Interviewer: The target is a bacterial putative endonuclease: MEDLYFVYIIYSPKINQFYIGSTNDLEARLRHHNSGATPSTKKGAPEWTIRYIEDFQTKSDALKREIQIKRKKSRKYIDFLISSAG

The starting binder is an antibody Fv: VH: QVQLQQSGPRLVRPSQTLSLTCAISGDSISGRFLYWSWIRQSPSRGLEWLGRTLFQSTWYNDYAVSVKSRITVNPDTSRNQFTLQLNSVTPEDTALYYCARGGLKRRRNDPLDFGYWGQGTLVTVSS VL: QSALTQPASVSGSPGQSITISCTGTSSDDDDDDFVNWYQQHPDKAPKVLLYEINKRPSGVSSRFSGSKSGNTASLTISGLQAEDQADYHCSSPEGDTELVFGGGTKLTVL

Here is the predicted structure of the unmutated complex.
Amino acid sequence: MEDLYFVYIIYSPKINQFYIGSTNDLEARLRHHNSGATPSTKKGAPEWTIRYIEDFQTKSDALKREIQIKRKKSRKYIDFLISSAG
Amino acid sequence: QVQLQQSGPRLVRPSQTLSLTCAISGDSISGRFLYWSWIRQSPSRGLEWLGRTLFQSTWYNDYAVSVKSRITVNPDTSRNQFTLQLNSVTPEDTALYYCARGGLKRRRNDPLDFGYWGQGTLVTVSS
Amino acid sequence: QSALTQPASVSGSPGQSITISCTGTSSDDDDDDFVNWYQQHPDKAPKVLLYEINKRPSGVSSRFSGSKSGNTASLTISGLQAEDQADYHCSSPEGDTELVFGGGTKLTVL
């Protein structure tokens, strides 16, 4: 039907860190992070879990939002977003 | 259609443990991208979010600071339900307790947080 | 105590517009748009009225609108009707992965 794009926040208790990214396939991207194949997230593998998701209709909108979240450079802001999910 | 059905005692003595159950139909407790939450309401404090559980390969819990030392939320996948356990209750825990479903996903056209609520259980804590 | 402040009560006559405030939301006025509003009639569970400040779920009248300025979110009800008489609650995320609700506002339609 419609293609969907996602901005996601994943967390690894192994390293107590969050990572922000975007994708059109959450399951495949999470498996890739947890396989250790992504250098930036390798240290947290295989304990990455999804804690927050935003849906977008276009890749451009998802990328803009990903950049916006990253520019905050704020753990407290990430906690705020995760709280908004209910 | 998703429905949340609550059960549990309506009277609990001080110092005992309050235990409530929320049974889910029309959805799976281990469903992707869902939170299962407990919220209570009293005339003096209004609505209070207590905590939630979610499944992402394993179970994760978040609890409100005010109750964190006393609360446990337990999922039960075999019965498709989740429970609230609140230890060492006092009369200040007297409230109308709700379970509710929230979601991890934000969608432009979806109502995300607490679109489904249980019927409510009034719990009185009194000797 | 609640980190979100709402007036305890407001009143209005049929056909008027009223506004309910919710103060103490996130202070940033950029893309933090996670204030929700819930309507609660007597003896019923709350229902989502608005989410993400001003988004209406299917079935919610356009008479309900929302806005946010600074750390204050507002719910506006235009064309007030008798069935709007209810309690209204705001919610906002707070740090440390908590969700907080305002104290609630009782709307009386005179």

The complexes are computer models, and the binding outcomes drawn from them are predicted, not measured.

With H: and L: marking the binder's heavy and light chains, each numbered sequentially, and target residues unprefixed, how does H:R32→Y alter the interaction?

Designer: The predicted interaction is essentially unaltered. In CDR-H1, H:R32 forms a salt bridge with E27, which tyrosine only grazes. That charge pair seems dispensable, and the starting design remains the baseline.

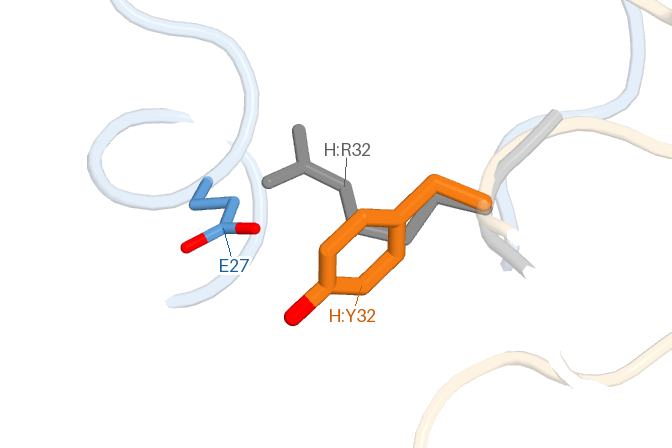
H:R32→Y is shown beside E27, with the old side chain gray, the new one orange and the target blue. Each close-up shows one of several predicted models, with close polar atoms joined by dashes; the text goes by what most predictions agree on, which may be fewer bonds.

Interviewer: Do H:F33→V, H:R52→Y and L:E94→L together impair binding?

Designer: Yes, predicted binding is impaired, so the baseline stays. Originally, H:F33 in CDR-H1 rests against L26 and I53, H:R52 in CDR-H2 hydrogen-bonds to the G86 backbone despite the like charge of nearby R51, and the backbone of L:E94 in CDR-L3 bonds to S83. The mutant cannot be placed reliably, and no single substitution can be blamed.

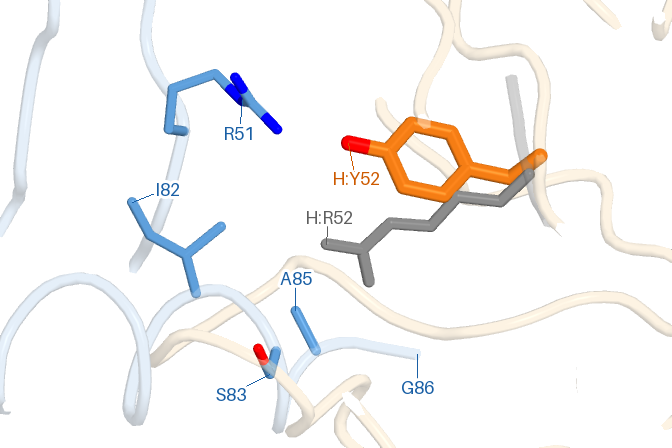
H:R52→Y is overlaid on the earlier pose, near R51, I82, S83, A85 and G86.

Interviewer: Does H:F33→Y with H:G103→S reduce binding?

Designer: No, the pair increases predicted binding and becomes the baseline. Tyrosine keeps the ring against L26 and I53 and adds a hydrogen bond to E27. In CDR-H3, serine loses glycine's backbone hydrogen bond with A85. The tyrosine hydroxyl is a plausible source of the gain, but neither substitution appears alone.

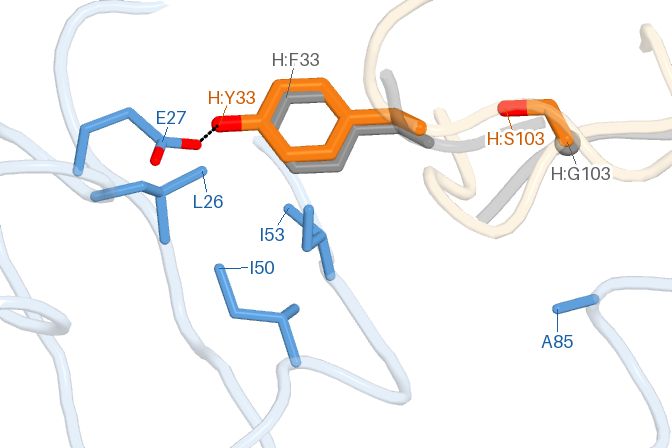
H:F33→Y and H:G103→S are shown with L26, E27, I50, I53 and A85.

Interviewer: What does H:G102→F do to the interaction?

Designer: The modelled interaction is greatly enhanced, and the substitution is kept. Glycine at this CDR-H3 position has no stable contact, whereas phenylalanine lies against A85 and G86, probably filling empty space at the end of the target chain. Elsewhere, H:R108 gains contact with E54 and R65, and L:D32 hydrogen-bonds to S74, although H:R107 loses a salt bridge with D55.

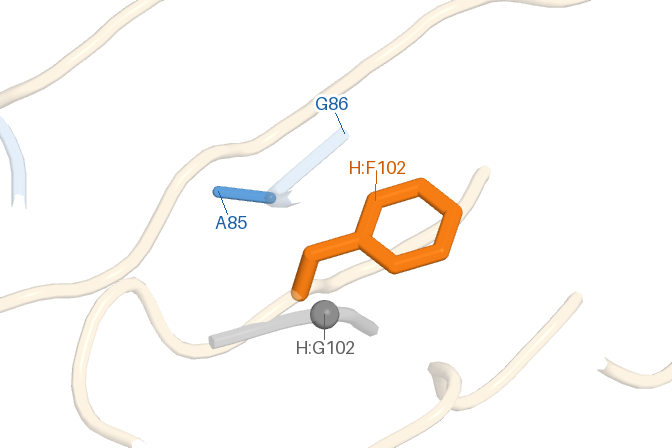
H:G102→F is shown with A85 and G86.

Interviewer: Does L:G95→S impair binding?

Designer: No, predicted binding is left about the same, and the baseline stands. This CDR-L3 glycine only brushes D79, and serine brushes D79 and S83. The neighbouring L:P93 and L:D96 pick up contacts there, to no evident benefit.

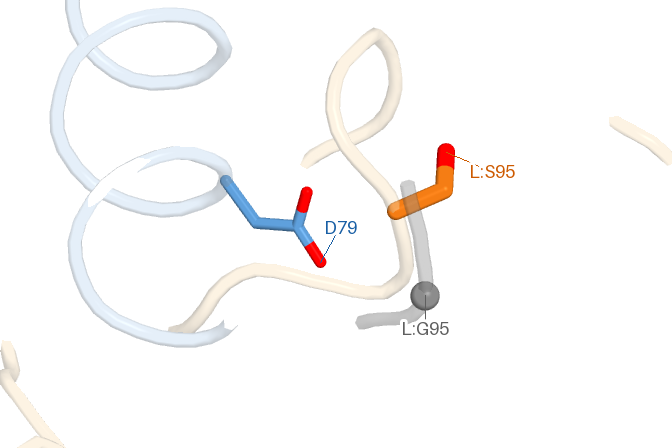
L:G95→S is shown beside D79.

Interviewer: Does H:L54→W reduce binding?

Designer: No, it increases computed binding and is carried forward. Leucine in CDR-H2 hardly reaches I50 and R51, while tryptophan settles against R51. A broad aromatic face suits arginine's long chain and flat charged tip, which may explain the gain. H:W49 also comes against G86, and H:R52 hydrogen-bonds to the G86 backbone.

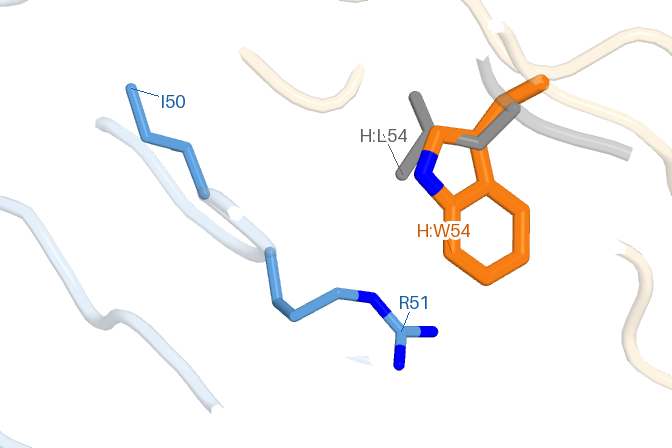
H:L54→W is shown with I50 and R51.

Interviewer: How does L:V35→F alter the interaction?

Designer: It leaves the predicted interaction much as it is, so valine stays. Either side chain at this CDR-L1 position only skims F80. Salt bridges appear elsewhere, to D3, D55 and K76, but other contacts go, including the hydrogen bond from H:Y35 to the R51 backbone. These shifts may cancel out.

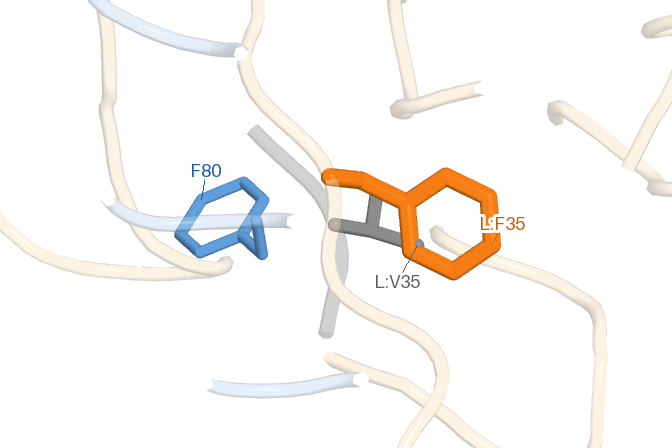
L:V35→F is shown beside F80.

Interviewer: Do H:N109→S and L:F34→Y impair binding?

Designer: No, modelled binding is intact but no better, and neither is kept. Position H:109 in CDR-H3 has no lasting contact either way. In CDR-L1, L:F34 sits against K72, Y77 and F80. Tyrosine preserves the aromatic contacts and hydrogen-bonds to K72, but L:D32 loses S74 and H:Y35 loses the R51 backbone.

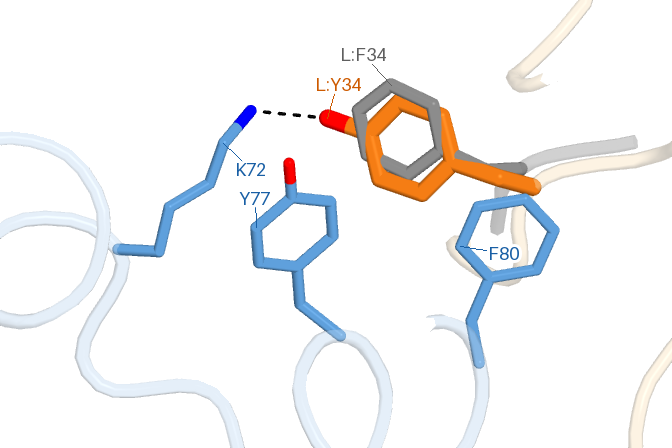
L:F34→Y is shown with K72, Y77 and F80.

Interviewer: Does H:Y60→W reduce binding?

Designer: Yes, it sharply reduces predicted binding, so tyrosine stays. This CDR-H2 residue leans on T49. Tryptophan keeps that contact and reaches E47, while L:D32 no longer rests against S74. Those small changes do not explain so large a loss.

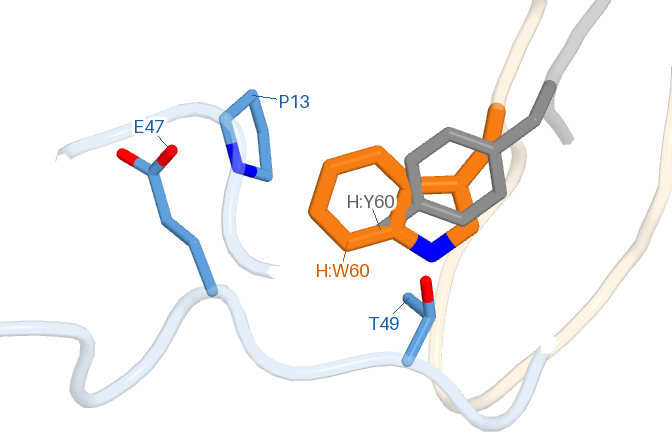
H:Y60→W is shown with P13, E47 and T49.

Interviewer: How does combining L:F34→Y with L:G95→S alter the interaction?

Designer: The computed interaction hardly changes, and the baseline stands. Tyrosine again hydrogen-bonds to K72 while keeping Y77 and F80, and serine stays at the fringe. L:D96 gains contact with F18 and D79 but loses its salt bridge with R75, among other exchanges that seem to yield nothing overall.

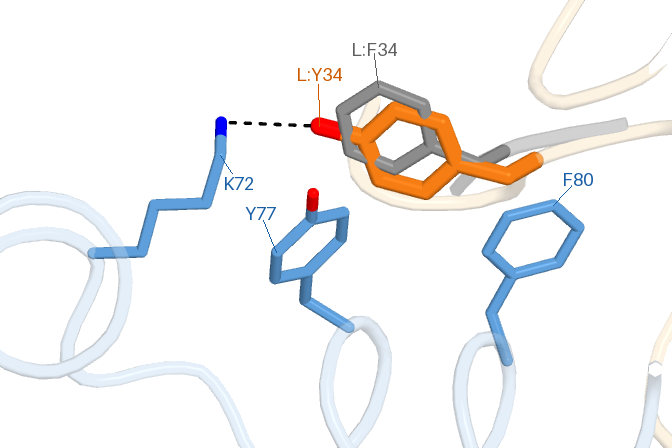
L:F34→Y is drawn beside K72, Y77 and F80.

Interviewer: Does H:Y35→D impair binding?

Designer: Yes, predicted binding is severely impaired, and the mutant is dropped. H:Y35 in CDR-H1 hydrogen-bonds to both the side chain and backbone of R51 and lies against A85. With aspartate, no dependable pose emerges. An acid might seem a good partner for arginine, but it probably lacks the reach and ring surface to span this site.

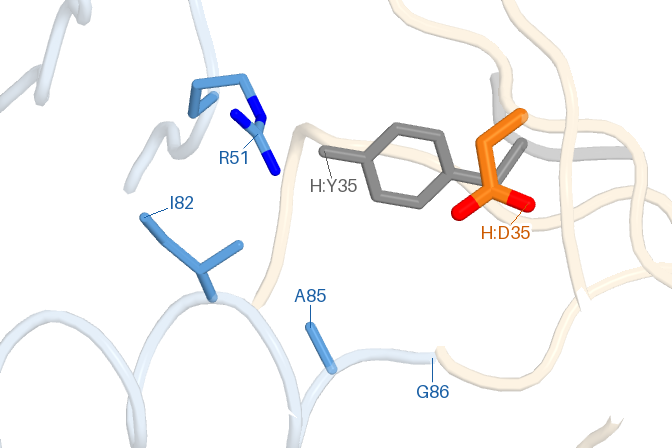
H:Y35→D is shown with R51, I82, A85 and G86.

Interviewer: Does H:R108→V reduce binding?

Designer: No, predicted binding holds about level, and the baseline is unchanged. By now this CDR-H3 arginine only grazes D55, and valine makes no consistent contact. H:K105 gains a salt bridge with D55, while L:D96 loses its bridge with R75 but escapes the like charge of D79. The binder's arginine appears to contribute little.

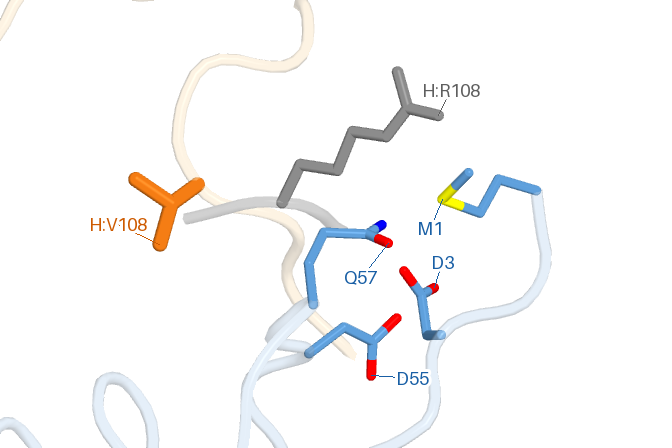
H:R108→V is shown with M1, D3, D55 and Q57.

Interviewer: What do H:N109→S, L:F34→Y and L:D96→S do to the interaction?

Designer: They leave the modelled interaction about the same, and none is kept. H:S109 remains uninvolved, and L:Y34 meets Y77 and F80, here without the K72 bond. In CDR-L3, L:S96 gives up both the R75 salt bridge and the likely repulsion from D79, instead touching F18 and bonding through its backbone to S83. It looks like an even trade.

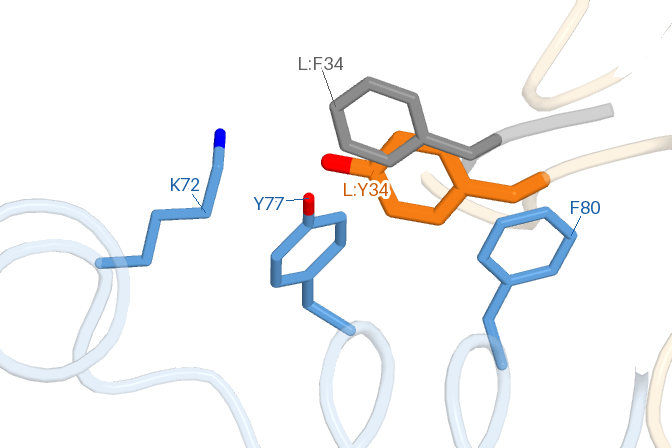
L:F34→Y appears with K72, Y77 and F80.

Interviewer: Do H:Q56→D, L:Y51→R and L:G95→L impair binding?

Designer: No, they improve predicted binding, and all three enter the baseline. In CDR-H2, aspartate no longer rests against I50, but keeps the bond to its backbone and adds a hydrogen bond to T49. The framework substitution at L:51 loses contact with F80, and L:L95 has no stable partner. Elsewhere, H:L104 gains I50 and H:F114 gains G86, while the L:D96 bridge to R75 goes. A short acceptor may suit the T49 hydroxyl, but the credit cannot be separated.

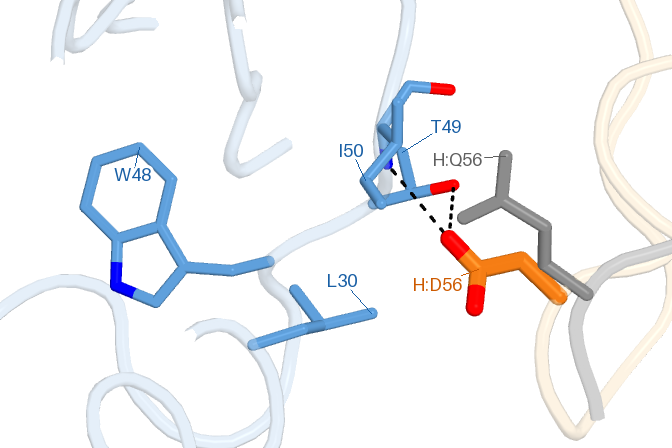
H:Q56→D is shown with L30, W48, T49 and I50.

Interviewer: Does H:S103→E with H:L104→H reduce binding?

Designer: Yes, the pair greatly reduces predicted binding and is dropped. H:L104 in CDR-H3 lies along the target strand from I50 to I53 and pairs backbone to backbone with I53. Histidine only skims that strand and loses the hydrogen bond. Glutamate, like serine, scarcely meets A85, and L:N36 loses F80 and S84. Replacing a hydrophobic anchor with a polar ring is a likely cause, though the added charge may also matter.

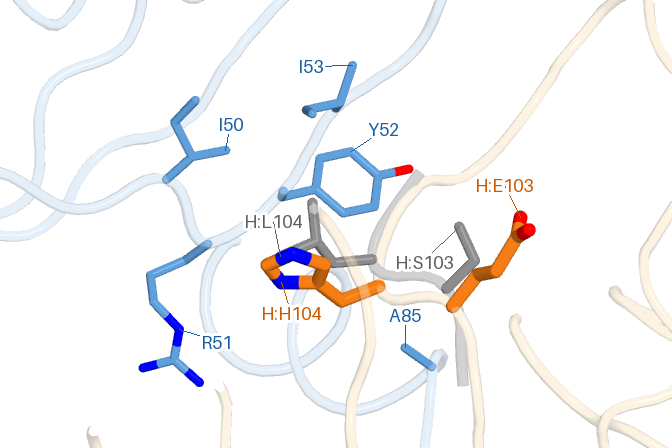
H:S103→E and H:L104→H are shown with I50, R51, Y52, I53 and A85.

Interviewer: Which design comes out best overall?

Designer: The one carrying H:F33→Y, H:L54→W, H:Q56→D, H:G102→F, H:G103→S, L:Y51→R and L:G95→L. It is predicted to bind far better than the start, with a confidently modelled interface.

Its sequence is: VH: QVQLQQSGPRLVRPSQTLSLTCAISGDSISGRYLYWSWIRQSPSRGLEWLGRTWFDSTWYNDYAVSVKSRITVNPDTSRNQFTLQLNSVTPEDTALYYCARFSLKRRRNDPLDFGYWGQGTLVTVSS VL: QSALTQPASVSGSPGQSITISCTGTSSDDDDDDFVNWYQQHPDKAPKVLLREINKRPSGVSSRFSGSKSGNTASLTISGLQAEDQADYHCSSPELDTELVFGGGTKLTVL

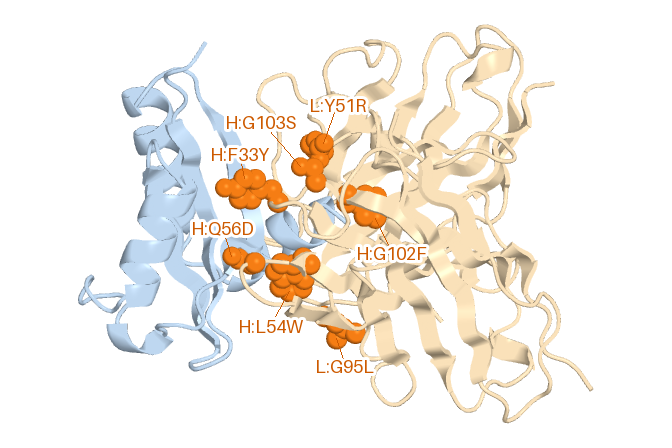
The final complex shows the target in pale blue and the binder in pale orange, with side chains that differ from the start as orange spheres.

Interviewer: What does this target want from a binder?

Designer: The predictions favor heavy-chain coverage of the strand from T49 to I53 and the chain end at A85 and G86. The clearest gains come from aromatic rings where contact is sparse: phenylalanine at H:102 and tryptophan at H:54. They also favor keeping tyrosine at H:35 and H:60. Hydrophobic leucine at H:104, tyrosine at H:33 reaching E27, and a short hydrogen-bond acceptor at H:56 look useful too, though that evidence comes from combined substitutions.

The light chain meets the region from K72 to S84, with an aromatic ring at L:34 against Y77 and F80, and acidic L:D28 and L:D33 paired with K76. Phenylalanine and tyrosine both appear acceptable at L:34, and the single substitutions at H:32, H:108, L:35 and L:95 make little predicted difference.

The predictions argue against aspartate at H:35, tryptophan at H:60, glutamate at H:103 paired with histidine at H:104, and the combination of H:F33→V, H:R52→Y and L:E94→L. They favor filling specific gaps while preserving the residues that hold the strand, since a larger ring or an extra contact does not always help.